The target is a protein from Oscillospiraceae that contains a copper/zinc superoxide dismutase domain. The site is a face of β-strands, rich in aromatic and other nonpolar side chains, together with the loops around it.

Target sequence: MFKKASDILSDYYYFQADINGNSSVPDMSGTARFYPWLDGTMVEIEISGMPARNEPFAVHIHEDAFCEPEKHEDTPERCAATAKHLGDTITLPGVFSNNGYAYMATYTDRFIPQQAEGRTVIIHSSPDSFISTDTFGNRIACGIIRRMEVGKSF

The starting design is a helical minibinder of 92 residues: MKLSEEFLIEFLKKLKEDVEEDDDSFEDPIFEIFYQFFRMRKENGYSEEEFEKFQQLFNDAFSKYRQYKKSKNEKSKEKIIEFFEEEIKEVQ

This is the structural model for those sequences.
């Protein structure tokens, strides 16, 4: 018997990043949701407004909690502020654009959702096999992971 | 016969049947499917590469399915059924 997402949501809190595209992909938006499940995390990513491509977009969780440039930056870009202090990076499955829409779900025991809280989900313009380190031009969308509770607003 | 291939075939057949019947009552079991694939990898020693290949196909197939359910376009119905049939053949 399969367990549904509704069974998870009705009894548990979850974590969510609201993903928004940078200035080059301003219509790109979506969510990354992280549910506690057994000893790990169920991850669900849903995005619209994606650019057209024949390759997947790489998805990472970065240690830094920034989506926007530091206030001191002269050229603000929403995803640029996280690059300089990268610690451990968690790799998630990439997302494919089906006419601008992507859906990805996976289970992982590499972390529990509390460990991801405050970290940044970053969508890269290229697949994992071509990702070089820490160039601002490679990051097209991001969101900060925050705790959500059913029926509450924080 | 690989257990992961049987799982994948059953999943693809369920999606195809739902599209063919135009039944809006299909529940989304995707979380349990990915958890069961994770367990099979851990329990049976399947490689990370094998798991990633099946995971990618699952996500691609389900993404196309969800997109179809949003539009229910007659032209896209024929295309997605062909896609499922071709994928089932290739896994077998």
């Amino acid at each position: 018997m399969f367990k549904k997402a509704s069974d998870i949501l009705s009894d548990y809190y979850y974590f969510q990043a609201d993903i928004n595209g940078n200035s080059s992909v301003p219509d790109m938006s979506g969510t990354a949701r992280f549910y506690p499940w057994l000893d790990g995390t169920m991850v669900e990513i849903e995005i619209s407004g994606m650019p057209a491509r024949n390759e997947p977009f790489a998805v990472h969780i970065h240690e830094d909690a920034f989506c926007e440039p530091e206030k001191h930056e002269d050229t603000p870009e929403r995803c640029a502020a996280t690059a300089k202090h990268l610690g451990d990076t968690i790799t998630l499955p990439g997302v494919f654009s089906n006419n601008g829409y992507a859906y990805m779900a996976t289970y992982t025991d590499r972390f529990i959702p509390q460990q991801a809280e405050g970290r940044t989900v970053i969508i890269h313009s290229s697949p994992d096999s071509f990702i070089s380190t820490d160039t601002f031009g490679n990051r097209i969308a991001c969101g900060i992971i925050r705790r959500m509770e059913v029926g509450k607003s924080f | 016969m690989k257990l992961s291939e049987e799982f994948l075939i059953e999943f693809l057949k369920k999606l195809k049947e739902d599209v063919e019947e135009d039944d809006d009552s299909f529940e989304d079991p995707i979380f349990e499917i990915f958890y069961q694939f994770f367990r099979m990898r851990k329990e049976n020693g399947y490689s990370e590469e094998e798991f990633e290949k099946f995971q990618q196909l699952f996500n691609d197939a389900f993404s196309k399915y969800r997109q179809y359910k949003k539009s229910k376009n007659e032209k896209s119905k024929e295309k997605i059924i062909e896609f499922f049939e071709e994928e089932i053949k290739e896994v077998q």

All structures and binding outcomes here are computed rather than measured.

At the start, the binder's helix 2 lies against target M42, A105 and Y107, while helix 3 runs past target F96, N98, Y103 and M104. Each trial makes one or more substitutions in the baseline, the best design so far, and they are carried forward only if the prediction improves.

## Trial 1: E32I

With E32I, the binder is predicted to hold the target less firmly. Binder E32, in helix 2, only grazes target W37, yet the isoleucine variant cannot be placed reliably on the target. So faint a contact does not explain the loss.

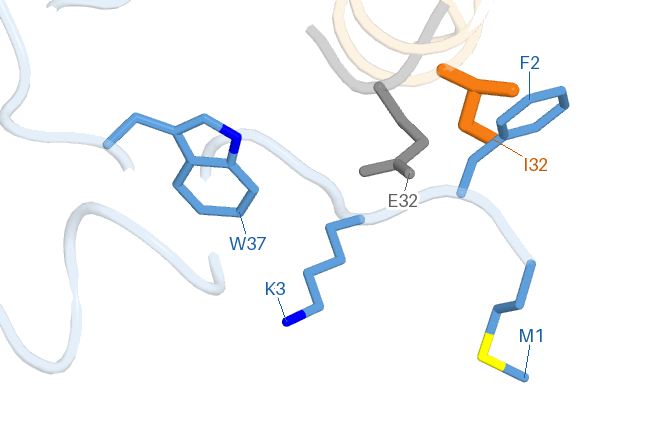
E32I overlaid on the baseline pose, with the old side chain gray, the new one orange and target M1, F2, K3 and W37 blue. Only one of the repeated predictions is pictured each time, with dashes for its possible hydrogen bonds; the text counts only contacts that most of the models share.

## Trial 2: N59S

Modelling N59S gives impaired binding. Binder N59, in helix 3, rests against target M104 and hydrogen-bonds to the backbone of A105. Serine is also polar but may be too short to fill this space, and no dependable pose emerges.

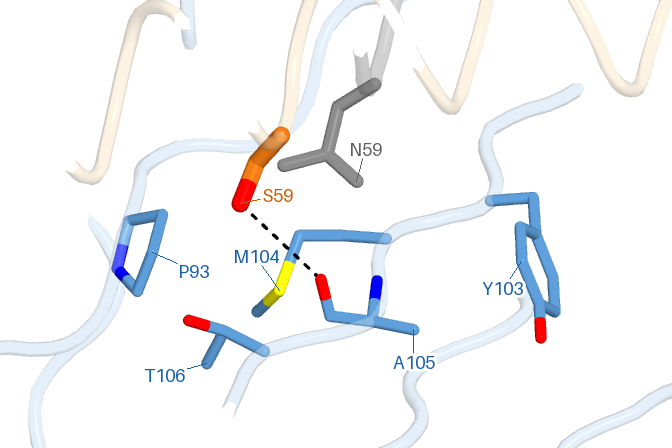
N59S beside target M104, A105 and T106.

## Trial 3: F31W and K64I

Computed against the baseline, F31W with K64I is negative for binding. In helix 2, binder F31 nestles among target A5, I8 and M42; in helix 3, K64 meets target N98. The variant's placement is uncertain. Tryptophan may be too bulky, but either substitution could be responsible.

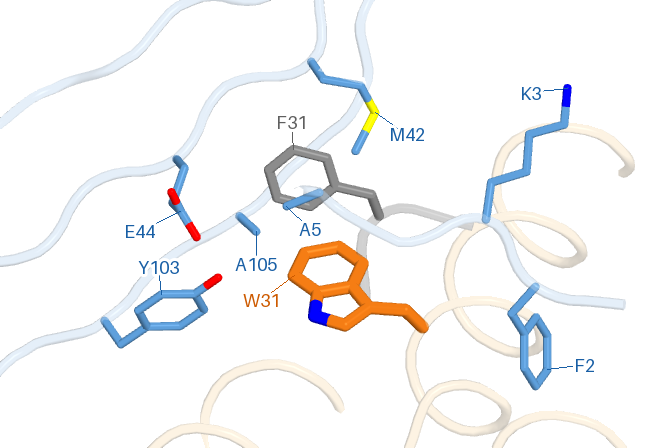
F31W overlaid on the baseline pose near target A5, M42 and E44.

## Trial 4: E27Q and S63Q

The predicted effect of E27Q with S63Q on binding is unfavorable. Binder E27, in helix 2, has no lasting target contact, whereas S63, in helix 3, hydrogen-bonds to target N98. Crowding by the longer Q63 is plausible, although paired substitutions and an unresolved pose leave the cause open.

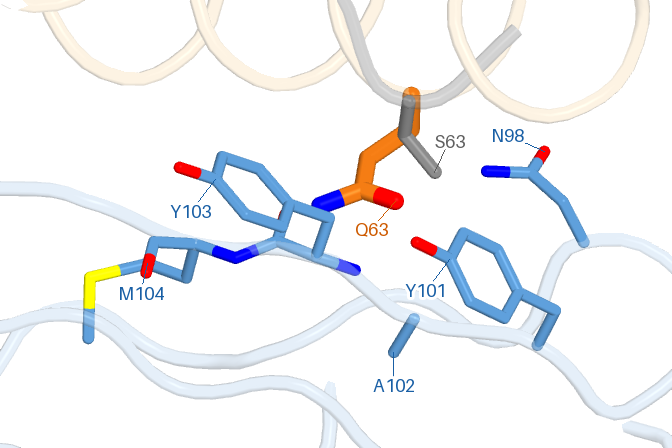
S63Q overlaid on the baseline pose near target N98, Y101 and Y103.

## Trial 5: S63A

With S63A, the binder is predicted to hold the target far more firmly. Binder position 63 trades its hydrogen bond with target N98 for packing against Y101 and Y103. A small side chain without a hydroxyl probably suits these aromatic rings better. S63A enters the baseline.

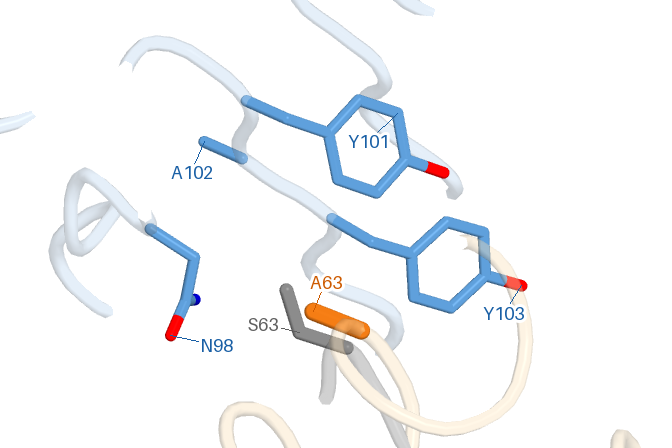
S63A beside target N98, Y101 and Y103.

## Trial 6: N59L

For N59L, the model indicates severely impaired binding. Leucine is close to asparagine in size, but cannot reproduce its side-chain hydrogen bond to target A105, and the variant finds no clear pose. Since serine also loses, both shape and polarity may matter here.

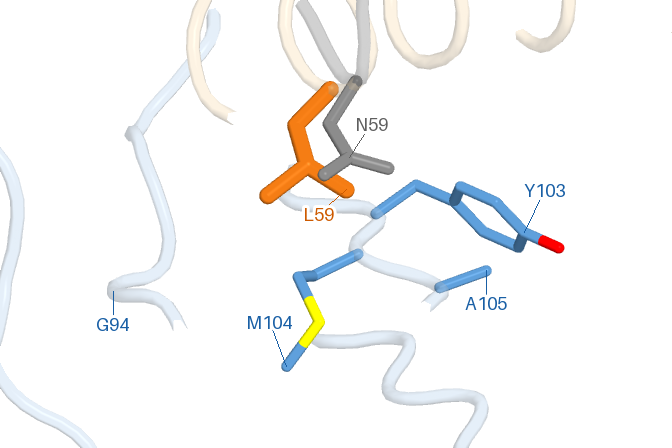
N59L overlaid on the baseline pose near target M104 and A105.

## Trial 7: E32I, F38N, N59I and F62Y

For E32I, F38N, N59I and F62Y together, the computed outcome is strongly negative for binding. In the baseline, E32 touches target F2, F38 lies on target Y107 and D109, N59 meets target M104 and A105, and F62 leans on target Y103. The variant has no trustworthy pose, and no single substitution can be blamed.

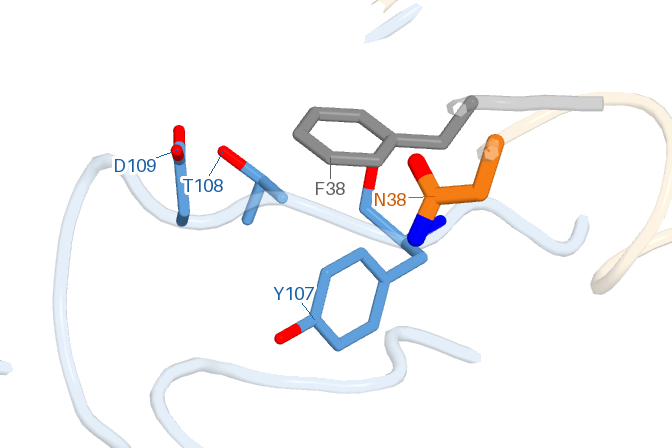
F38N overlaid on the baseline pose near target Y107, T108 and D109.

## Trial 8: F34I and D60L

F34I with D60L has a favorable predicted effect on binding. In helix 2, F34 contacts only target A105 in this baseline, while I34 also reaches M42, T106 and Y107. In helix 3, L60 replaces aspartate's hydrogen bond to target N98 with packing, and elsewhere binder D24 picks up target M1. Branched isoleucine may fit the strands more closely, though its contribution is not isolated. Both substitutions are kept.

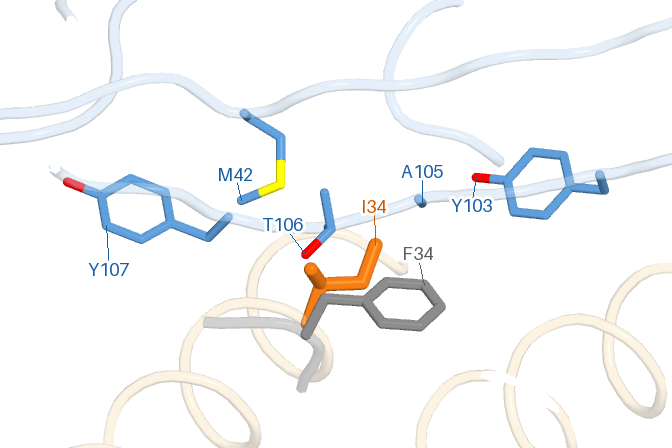
F34I beside target M42, A105, T106 and Y107.

## Trial 9: L15T and F38N

With L15T and F38N, the binder is expected to grip much less firmly. Binder L15, in helix 1, touches target F2, and binder F38 covers target Y107 and D109. Both become smaller and more polar, presumably sacrificing nonpolar packing, and the pose becomes uncertain.

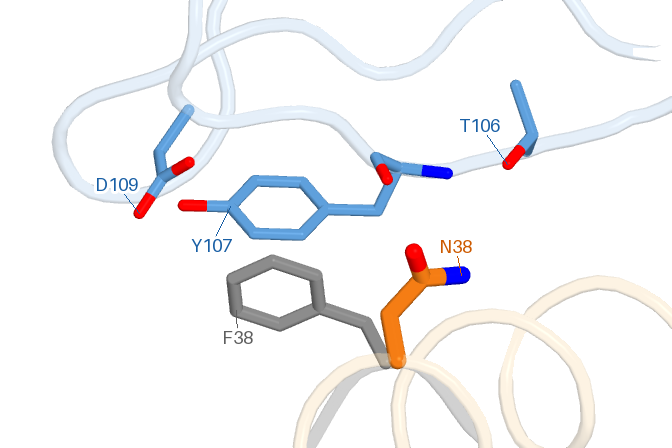
F38N beside target T106, Y107 and D109.

## Trial 10: D18A, F31Y, A63G and Q67D

Modelling D18A, F31Y, A63G and Q67D together gives improved binding. In helix 1, A18 loses a faint contact with target M1 and F2. Binder Y31 keeps target W37 and M42 but releases A5, I8 and L9, while binder G63 only brushes the tyrosines that alanine rested on. Binder D67 packs against target N98 and Y101 without glutamine's hydrogen bonds.

Elsewhere, binder K70 gains target Y101, binder E52 approaches the like-charged target D128, and binder K14, L15 and D24 leave the target's N-terminus. These contacts do not readily explain the gain. All four substitutions join the baseline.

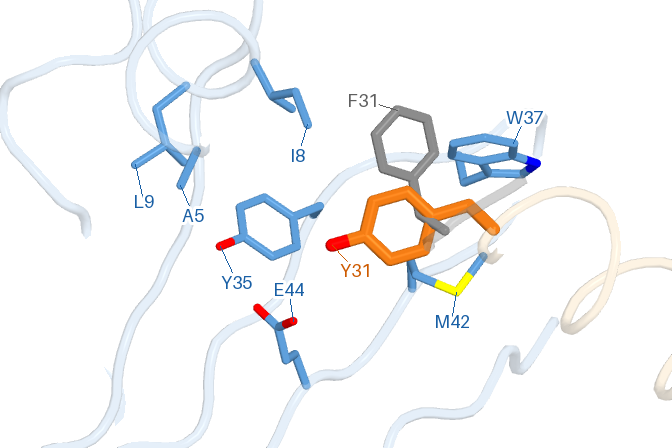
F31Y beside target A5, I8, L9, W37 and M42.

## Trial 11: E52K, L60Q, K64E and D67K

Computed against the baseline, E52K, L60Q, K64E and D67K are sharply negative for binding. Reversing the charge of binder E52 could in principle relieve repulsion from target D128, but the binder adopts a different pose. Its K52 meets target Y12 and F154, its Q60 sits by target F2 instead of F96, and its positions 64 and 67 lose steady contact with the target. Together, the substitutions appear to unseat helix 3.

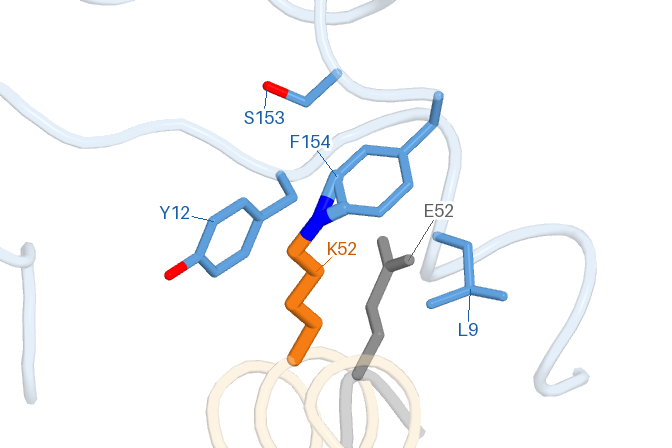
E52K near target Y12 and F154, with the old binder overlaid on the new pose.

## Trial 12: F38Q and Q56W

The predicted effect of F38Q with Q56W on binding is highly unfavorable. Binder F38 lies against target Y107 and D109, and binder Q56, in helix 3, against target F96. The variant cannot be positioned with confidence. Losing the F38 ring is a recurring suspect, but tryptophan's bulk could also contribute.

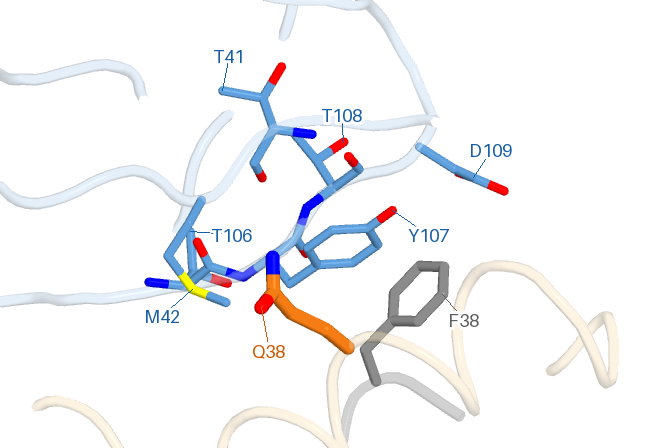
F38Q overlaid on the baseline pose near target Y107 and D109.

## Trial 13: Q56L

With Q56L, the modelled binder holds the target less firmly. Leucine retains the contact with target F96 and adds target P56, so extra contacts need not mean a better design. Glutamine's polar tip may be better suited to these loops.

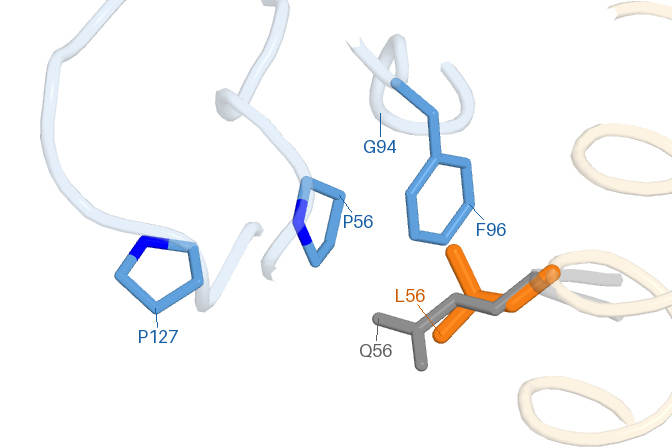
Q56L beside target P56, F96 and P127.

## Trial 14: Y31F and G63A

For Y31F with G63A, the model indicates impaired binding. Binder F31 adds target A5, Y35 and E44 to its contacts, and binder A63 settles on target Y103. Binder N59 regains its hydrogen bond to target A105, binder R66 forms a salt bridge with target E46, and the like-charge pairing at target D128 disappears. These attractive-looking changes do not account for the loss, which supports keeping Y31 and G63 without separating their roles.

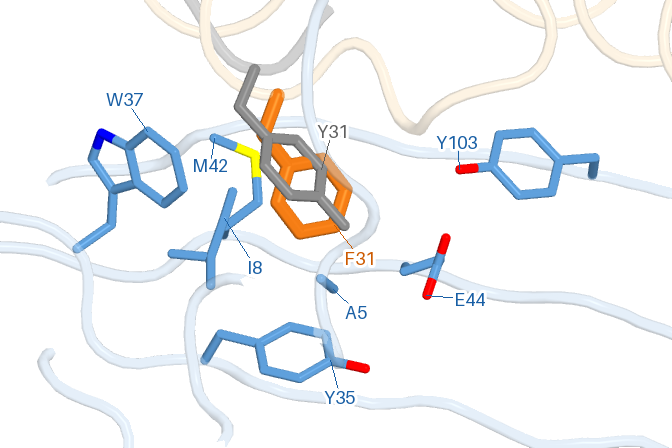
Y31F beside target Y35, W37, M42 and E44.

## Trial 15: D28L

The computed outcome for D28L is strongly negative for binding. Binder D28, in helix 2, only skims target K3, and the leucine variant has no reliable pose. A lost charge attraction is possible, but this slight contact hardly explains so large a drop.

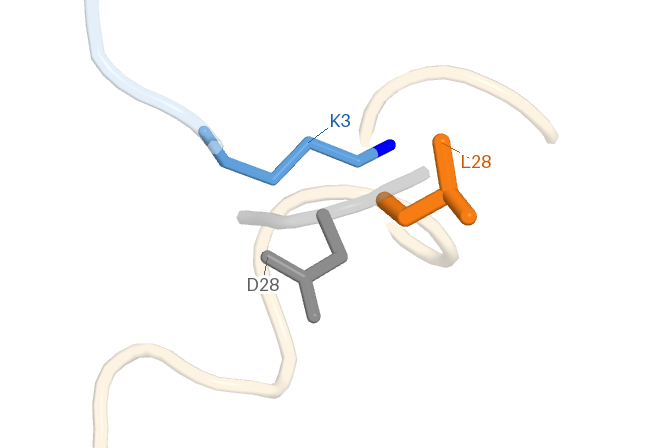
D28L overlaid on the baseline pose near target K3.

## What the target wants

The best design comes from trial 10 and is predicted to bind far better than the start, in a confidently modelled pose. It carries D18A, F31Y, F34I, D60L, S63G and Q67D.

Final sequence: MKLSEEFLIEFLKKLKEAVEEDDDSFEDPIYEIIYQFFRMRKENGYSEEEFEKFQQLFNLAFGKYRDYKKSKNEKSKEKIIEFFEEEIKEVQ

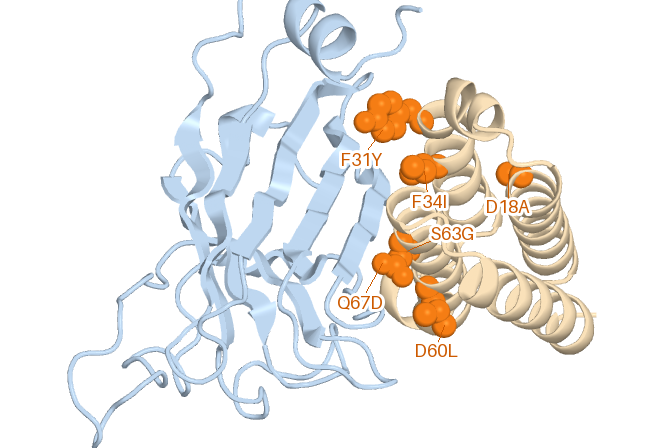
The final complex, with the target pale blue, the binder pale orange and side chains that differ from the start as orange spheres.

The predictions favor a largely nonpolar face on helix 2: binder Y31, I34, Y35 and F38 cover target W37, M42, A105 and Y107. At the edge, binder K42 and E48 form salt bridges with target D109 and R110, respectively.

On helix 3, they favor amides at binder Q56 and N59, against target F96 and M104, alongside nonpolar L60 and F62 on the binder. The clearest lesson is a small side chain without a polar group at binder position 63, facing target Y101 and Y103. Alanine gives a large predicted gain alone, while glycine is supported only in combination.

The predictions argue against replacing binder N59 with serine or leucine, or making D28, E32 or Q56 aliphatic. On the weaker evidence of combined substitutions, they also discourage removing the F38 ring or reversing several charges on helix 3 at once.